Engineer: The target is the phage tail assembly protein from Brucella, possibly just one domain of it: MENELTIPHKLLVPINDENGGKITELAFTEPDVGQMIDVEETSHREVERTMRMLAMMCGLPFQVFRKIKGRDIAQIVAKTESILGNVK

The starting antibody Fv, numbered sequentially along each chain: VH: QVQLQQPGTELVKPGASVKLSCKASGYTITRDRIHWVKQRPGQGLEWIGHIYPYSDRTNYNEKFKRMATLTVDKSSSTAYMQLSSLTSEDSAVYYCARQTLRGLLALDYWGQGTSVTVSS VL: EIQMTQTTSSLSASLGDRVTISCRASQDILKFLNWYQQKPDGTVKLLIYYASKLASGVPSRFSGSGSGTDYSLTISNLEQEDIATYFCQQTFDYPFTFGGGTKLEIK

Backbone model:
């Protein structure tokens, strides 16, 4: 039995990773404080830090996560808001 | 304490298959991807692929996609890699390793490795 | 696929020395770079993640630096237990790839 929060998201627009084929669904796990600290140090840009956090939460390499379309990002941000706080 | 337990050796005949095990303990196996890495004697490390136990989604290095199959049995907390149609070039140590989210996709715990020998 | 190059395959140094091991990526990997230590018995452990962050339980004499395509691992005050092969790995994009390794020997 798992006590960890996991937020699923089915992509409106599936993406390709170069070696794994088509990605159609993501799972976002709640980060711990150490993960949040690590991501804070990855970029000076707030939007980029948020994207890096989301990539980490679903376990994708950042280059693959960057292929997700804006309409999916909007839904993902809305679904994960309660565990990340407000997107700035 | 996190541990990944692998058998020490496997002897296999050319053309056969082998199924390597990686038993996880000290954490909930469904949380983190398990990676598999090959090392031939005296050589470097090659990434084979990983599996995400939550969804069973796999990602493979294209070089290994036709011969390696990654699975997980959540009830026994054991990840498996099946290697098929083995040749002498497949004689190597095969490691499993846990991907941690803390390390920005780093492999924070490794098994001791299974030495696979393919000989006639 | 992103190639990782460690041009020095073998390095010899004395106890107490400071050594630097280099790793170069074939493209910008935005600091998604890890360092691993493989002991002679085959045991592998994470040393550094995200180019410069020290993994849990790793002595502070280990440090990492770099950005873009050029990265390095520095070991100060070499100890006998530091005899090992050191590998870099990128996790920016699939497939995840390792450098060829740098074997460190103590004179």
């Amino acid at each position: 039995m798992e006590n960890e929060l996991t937020i699923p998201h089915k992509l409106l627009v599936p993406i390709n990773d170069e070696n794994g084929g088509k990605i159609t669904e993501l799972a976002f796990t709640e980060p711990d404080v150490g993960q949040m600290i690590d991501v804070e140090e990855t970029s000076h840009r707030e939007v980029e830090r948020t994207m890096r956090m989301l990539a980490m939460m679903c376990g994708l390499p950042f280059q693959v996560f960057r292929k997700i379309k804006g309409r999916d990002i909007a839904q993902i941000v809305a679904k994960t808001e309660s565990i990340l706080g407000n997107v700035k | 304490q996190v541990q990944l337990q692998q058998p020490g050796t496997e002897l296999v005949k050319p053309g056969a298959s082998v199924k390597l095990s990686c038993k996880a303990s000290g954490y909930t196996i469904t949380r983190d991807r398990i990676h598999w890495v090959k090392q031939r004697p005296g050589q470097g490390l090659e990434w084979i692929g990983h599996i995400y136990p939550y969804s069973d989604r796999t990602n493979y290095n294209e070089k290994f996609k036709r011969m390696a199959t990654l699975t997980v049995d959540k009830s026994s907390s054991t990840a498996y890699m099946q290697l098929s149609s083995l040749t002498s070039e497949d004689s190597a140590v095969y490691y499993c390793a846990r991907q941690t989210l803390r390390g920005l996709l780093a492999l924070d715990y490794w098994g001791q490795g299974t030495s696979v020998t393919v000989s006639s | 696929e992103i190639q990782m190059t460690q041009t020095t395959s073998s390095l010899s140094a004395s106890l107490g020395d400071r050594v630097t091991i280099s790793c170069r990526a074939s493209q910008d990997i935005l600091k998604f770079l890890n360092w691993y230590q493989q002991k002679p018995d085959g045991t592998v452990k994470l040393l550094i993640y995200y180019a410069s962050k020290l993994a849990s339980g790793v002595p502070s004499r280990f440090s990492g630096s770099g950005s873009g395509t050029d990265y390095s691992l520095t070991i100060s005050n070499l100890e006998q237990e530091d005899i090992a092969t050191y590998f870099c790995q990128q996790t920016f994009d699939y497939p995840f790839t390792f450098g060829g390794g740098t074997k460190l020997e103590i004179k």

Analyst: Every structure and outcome here comes from computational prediction, with nothing measured in a lab.

Engineer: What does heavy R to F at position 33 do? This CDR-H1 arginine hydrogen-bonds to the backbone of target C58 and rests against G59.

Analyst: It is predicted to be beneficial and becomes the incumbent. F33 lies against C58 and G59, and heavy Y52 gains a hydrogen bond to target T29. Glycine leaves the backbone exposed, which probably suits a flat ring.

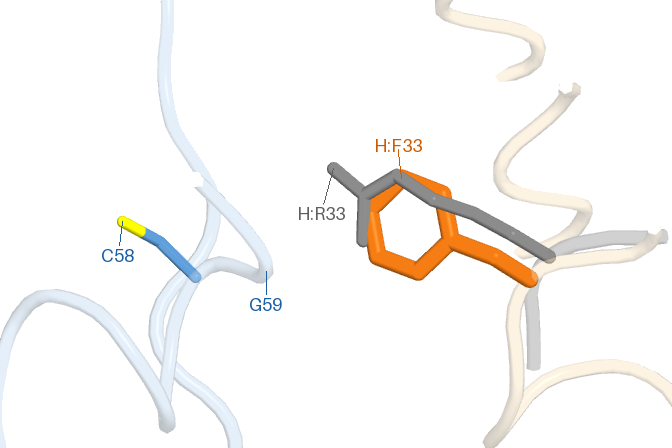
Heavy R to F at position 33 beside target C58 and G59, with the old side chain gray, the new one orange and target residues blue. Throughout, dashed lines are the polar contacts of just the one model drawn; a bond that most other predictions lack is treated as absent in the text.

Engineer: Next come heavy F to H at position 33, R to F at 57 and L to T at 104. F33 covers target C58 and G59, R57 now hydrogen-bonds to the C58 backbone, and L104 grazes D38, V39 and T42.

Analyst: The variant comes out far behind in the prediction, with no reliable pose. Phenylalanine cannot supply R57's hydrogen bond and the other sites become more polar, but any of these could be responsible.

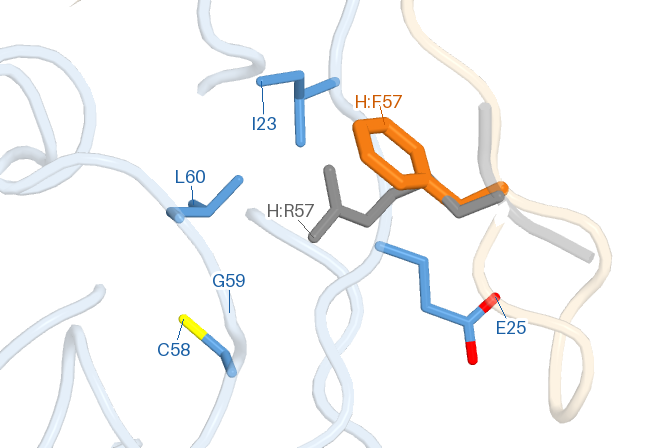
Heavy R to F at position 57, near target I23, E25 and C58.

Engineer: What about heavy Y to V at position 54, with light K to N at 53 and Y to V at 94? Y54 contacts target T6 and A27, K53 forms a salt bridge with E41, and Y94 touches D17, P61 and V64.

Analyst: The calculation strongly disfavors it, and the docking is uncertain. Shrinking both rings and removing a charge plausibly sacrifices too much contact.

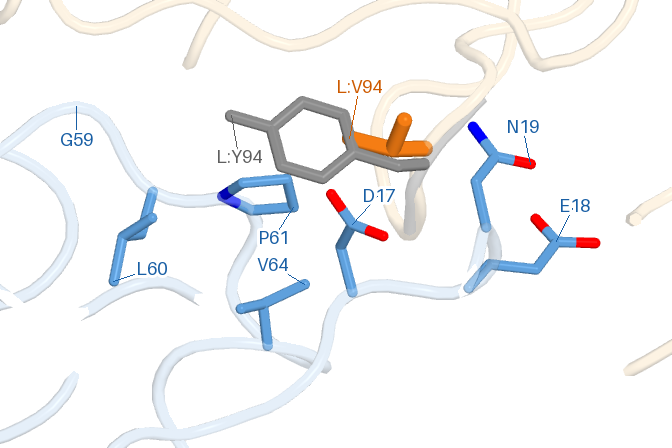
Light Y to V at position 94, overlaid on the incumbent's pose near target D17, P61 and V64.

Engineer: Take light Y to K at position 49 and D to S at 93. Framework Y49 hydrogen-bonds to target D38, while D93 touches Q63 and sits near the like-charged E18.

Analyst: It is predicted to bind much worse, without a dependable pose. Both changes look reasonable by charge alone, so the tyrosine's shape may matter, though neither replacement is isolated.

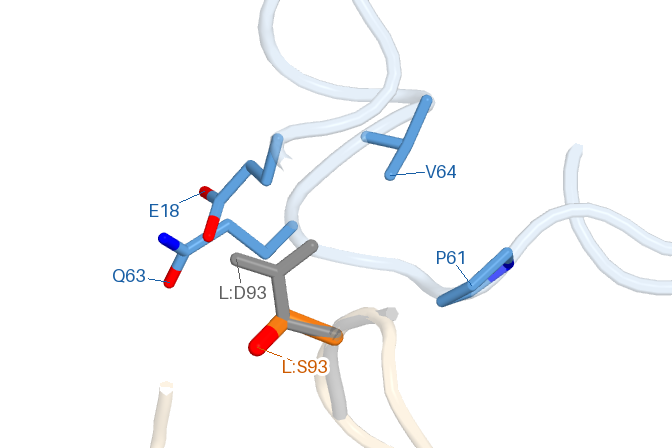
Light D to S at position 93, near target E18 and Q63.

Engineer: And heavy H to T at position 50 with light F to N at 92? H50 just brushes target G59. F92 rests on Q63, and their backbones share a hydrogen bond.

Analyst: That is predicted to be neutral, so the incumbent stays. T50 makes no lasting contact, while N92 keeps the backbone bond and adds another hydrogen bond to Q63. Heavy Q99, R102 and L104 gain contacts with target G59, D32 and D38 respectively, but light Y50 loses its bond to R52. The gains and losses may cancel.

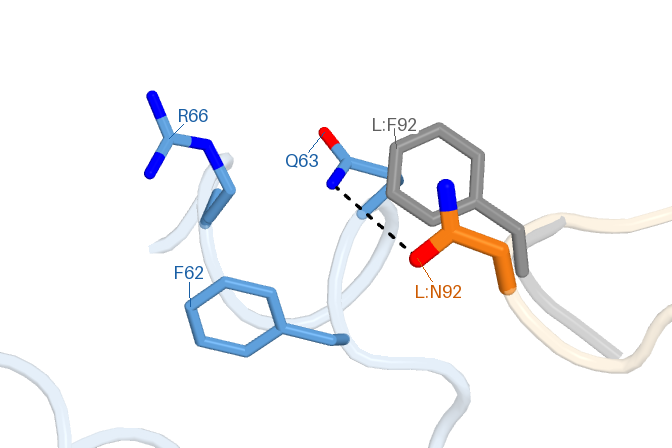
Light F to N at position 92, beside target F62, Q63 and R66.

Engineer: Consider heavy Y to M at position 52 and G to K at 103, plus light D to M at 93. Y52 bonds to target T29, G103 has no stable contact, and D93 lies by Q63 and E18.

Analyst: This is expected to reduce affinity sharply, and no clear pose emerges. Methionine lacks the tyrosine's hydroxyl, and CDR-H3 may need glycine's flexibility, but those causes cannot be separated.

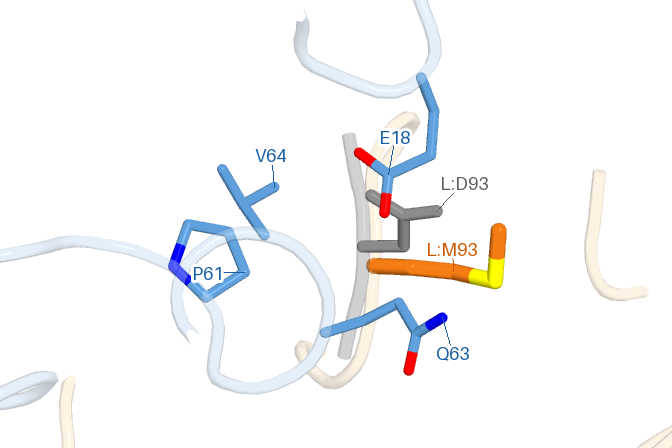
Light D to M at position 93, near target E18, P61 and Q63.

Engineer: How do light L to Y at position 30 and Y to M at 94 fare? L30 leans on target F62, and Y94 on D17, P61 and V64.

Analyst: They fall far behind in the prediction, with the placement unresolved. Y94 is again replaced in a losing variant, hinting that its ring matters, although the bulkier Y30 could also interfere.

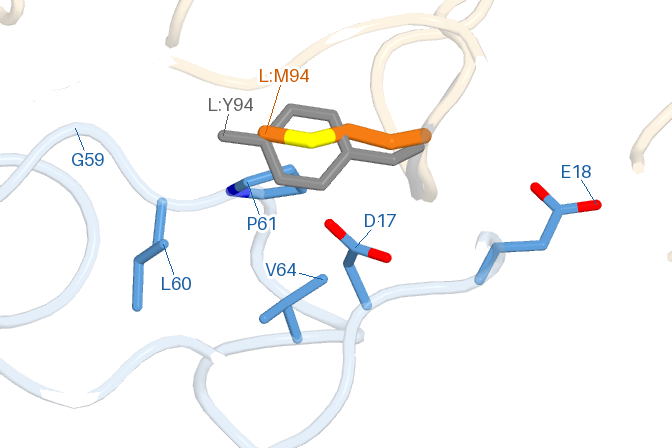
Light Y to M at position 94, superimposed on the incumbent's pose near target D17, P61 and V64.

Engineer: What of heavy R to W at position 31 and G to V at 103? R31 forms a salt bridge with target E4, and G103 has no steady partner.

Analyst: The pair is predicted to be strongly deleterious and yields no trustworthy pose. Tryptophan cannot keep the salt bridge, and branched valine might strain the loop.

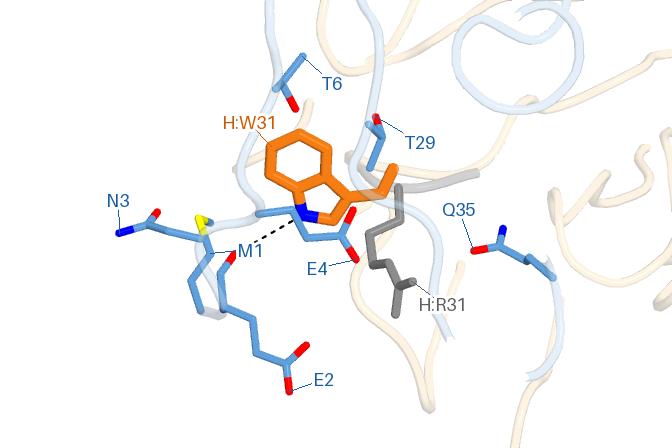
Heavy R to W at position 31, near target E2, E4 and T29.

Engineer: Suppose the only replacement is heavy R to D at position 31, again at the partner of target E4.

Analyst: It is predicted to bind far worse, with no settled pose. Here the effect belongs to one position. Aspartate probably turns attraction into repulsion, suggesting that this acidic patch favors a positive charge.

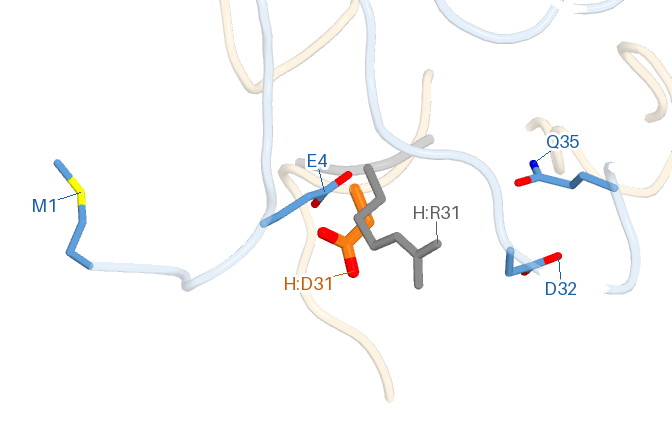
Heavy R to D at position 31, near target E4, D32 and Q35.

Engineer: Now heavy R to E at position 57, with light K to R at 53 and F to L at 96. The old residues contact the target's C58 backbone, E41 and P61 respectively.

Analyst: The calculation heavily disfavors them and cannot place the antibody reliably. Glutamate cannot donate R57's hydrogen bond, and leucine gives up a ring against proline. Light R53 keeps its charge, but that does not clear it.

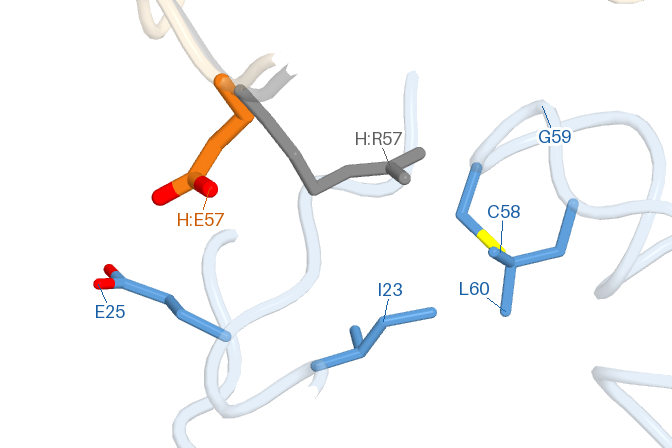
Heavy R to E at position 57, laid onto the incumbent's pose near target I23, E25 and C58.

Engineer: What happens with heavy L to I at position 101, plus light L to V at 30 and D to Y at 93? L101 sits against target T29, Q35 and M56, L30 against F62, and D93 against Q63 near E18.

Analyst: The variant is expected to reduce affinity greatly, and its pose is doubtful. The contacts do not identify a culprit, though removing D93's apparent repulsion has yet to accompany a gain.

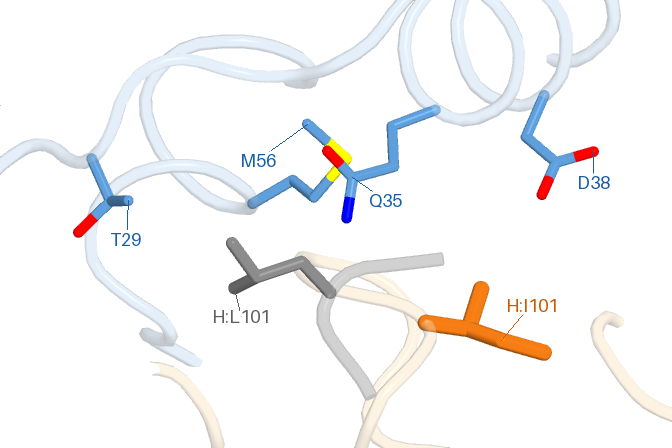
Heavy L to I at position 101, overlaid on the incumbent's pose near target T29, Q35 and M56.

Engineer: And heavy H to D at position 50 with light F to Y at 96? H50 skims target G59, and F96 contacts P61.

Analyst: It comes out far behind in the prediction, lacking a credible pose. Threonine was tolerated at heavy 50, so histidine itself seems dispensable. A new charge or hydroxyl beside this nonpolar target loop may be costly to bury.

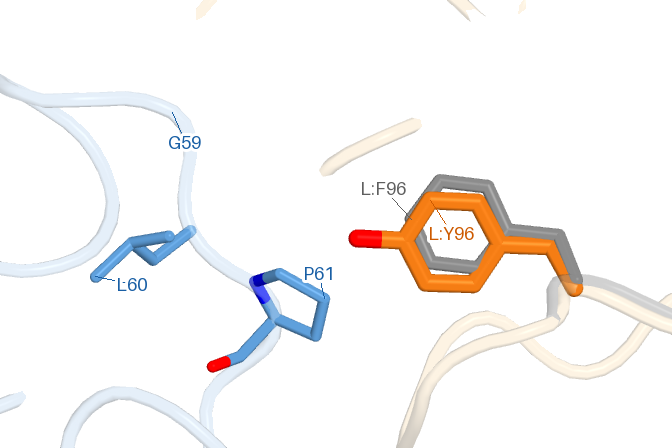
Light F to Y at position 96, superimposed on the incumbent's pose near target G59, L60 and P61.

Engineer: Take heavy R to F at position 31, with light L to P at 30 and F to K at 92. These residues meet target E4, F62 and Q63 respectively.

Analyst: They are predicted to be highly deleterious, with no firm pose. Losing the E4 salt bridge fits the other results at heavy 31, though proline could also distort CDR-L1, and lysine may be unwelcome near target R66.

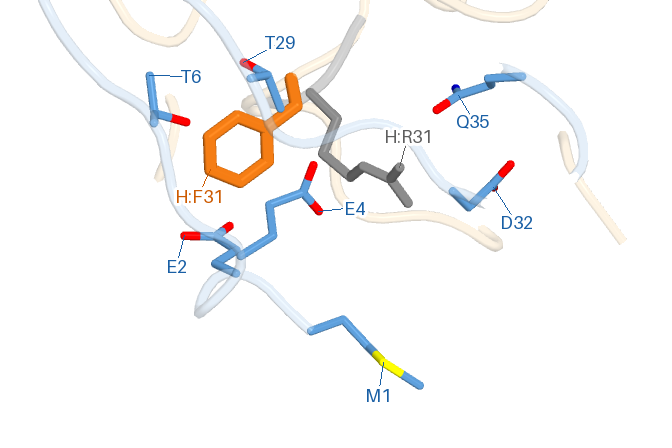
Heavy R to F at position 31, laid onto the incumbent's pose near target E2, E4 and T29.

Engineer: What about heavy L to I at position 101 with light F to Y at 32? L101 contacts target T29, Q35 and M56, and F32 lies against R52 and F62.

Analyst: This is predicted to bind better and becomes the incumbent. I101 only grazes Q35 and M56, while Y32 stays on F62 and hydrogen-bonds to R52. Light K53 also gains a salt bridge with D38. The added hydroxyl is a plausible contributor, but it is not isolated. I101 appeared in a losing variant too, so its companions evidently matter.

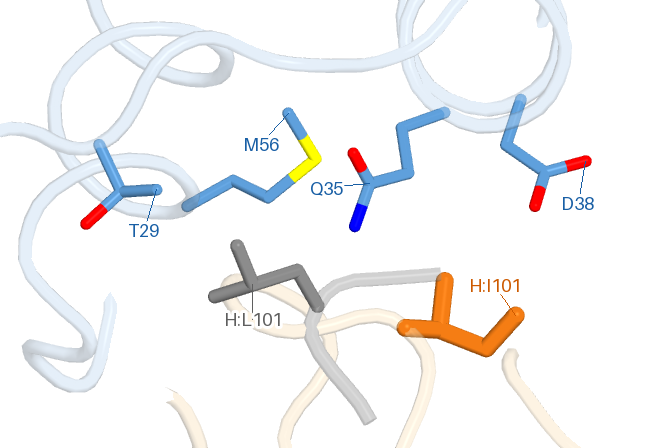
Heavy L to I at position 101, beside target T29, Q35 and M56.

Engineer: Then heavy Y to Q at position 52 and I to M at 101, with light L to E at 30? Y52 bonds to target T29, I101 brushes Q35 and M56, and L30 touches F62.

Analyst: The calculation favors this variant, making it the incumbent. Q52 hydrogen-bonds to the target's A27 backbone. M101 contacts T29 and Q35, bonding to Q35 through its own backbone. E30 forms salt bridges with R52 and R66, despite nearby E48. Heavy R57 gains contact with L26, light Y94 trades D17 for L60, and light Y50 loses its R52 bond. Charge pairing and methionine's reach may both help, but the credit is shared.

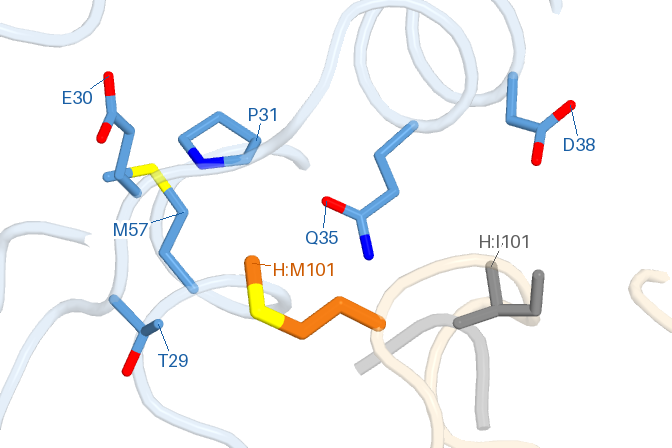
Heavy I to M at position 101, near target T29, Q35 and D38.

Engineer: Which design is best overall?

Analyst: That one, which carries heavy F33, Q52 and M101 with light E30 and Y32. It comes out far ahead of the start in the prediction, with a confidently modelled interface: VH: QVQLQQPGTELVKPGASVKLSCKASGYTITRDFIHWVKQRPGQGLEWIGHIQPYSDRTNYNEKFKRMATLTVDKSSSTAYMQLSSLTSEDSAVYYCARQTMRGLLALDYWGQGTSVTVSS VL: EIQMTQTTSSLSASLGDRVTISCRASQDIEKYLNWYQQKPDGTVKLLIYYASKLASGVPSRFSGSGSGTDYSLTISNLEQEDIATYFCQQTFDYPFTFGGGTKLEIK

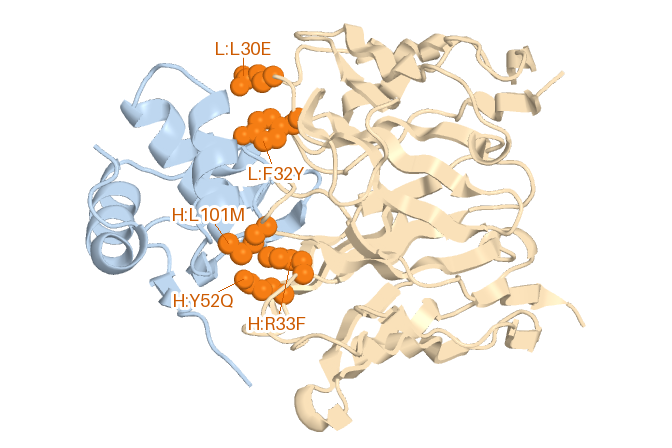
The final complex, with the target pale blue, the binder pale orange and side chains that differ from the start as orange spheres.

Engineer: So what does this target want from a binder?

Analyst: The predictions favor rings along the target's C58 to V64 stretch, supplied by heavy F33 and light Y32, Y94 and F96. They favor matched charges too: heavy R31 at target E4, light K53 at D38 and E41, and light E30 at R52 and R66, with Y32's hydroxyl also reaching R52. Heavy Q52 and R57 suit exposed backbone as hydrogen-bond partners, and flexible heavy M101 fits against T29 and Q35. Light 92 bonds through its backbone and tolerates asparagine.

The clearest thing to avoid is an acid at heavy 31. Replacing heavy R57 or G103, or light Y49, D93, Y94 or F96, also looks risky, though that evidence comes only from combined replacements.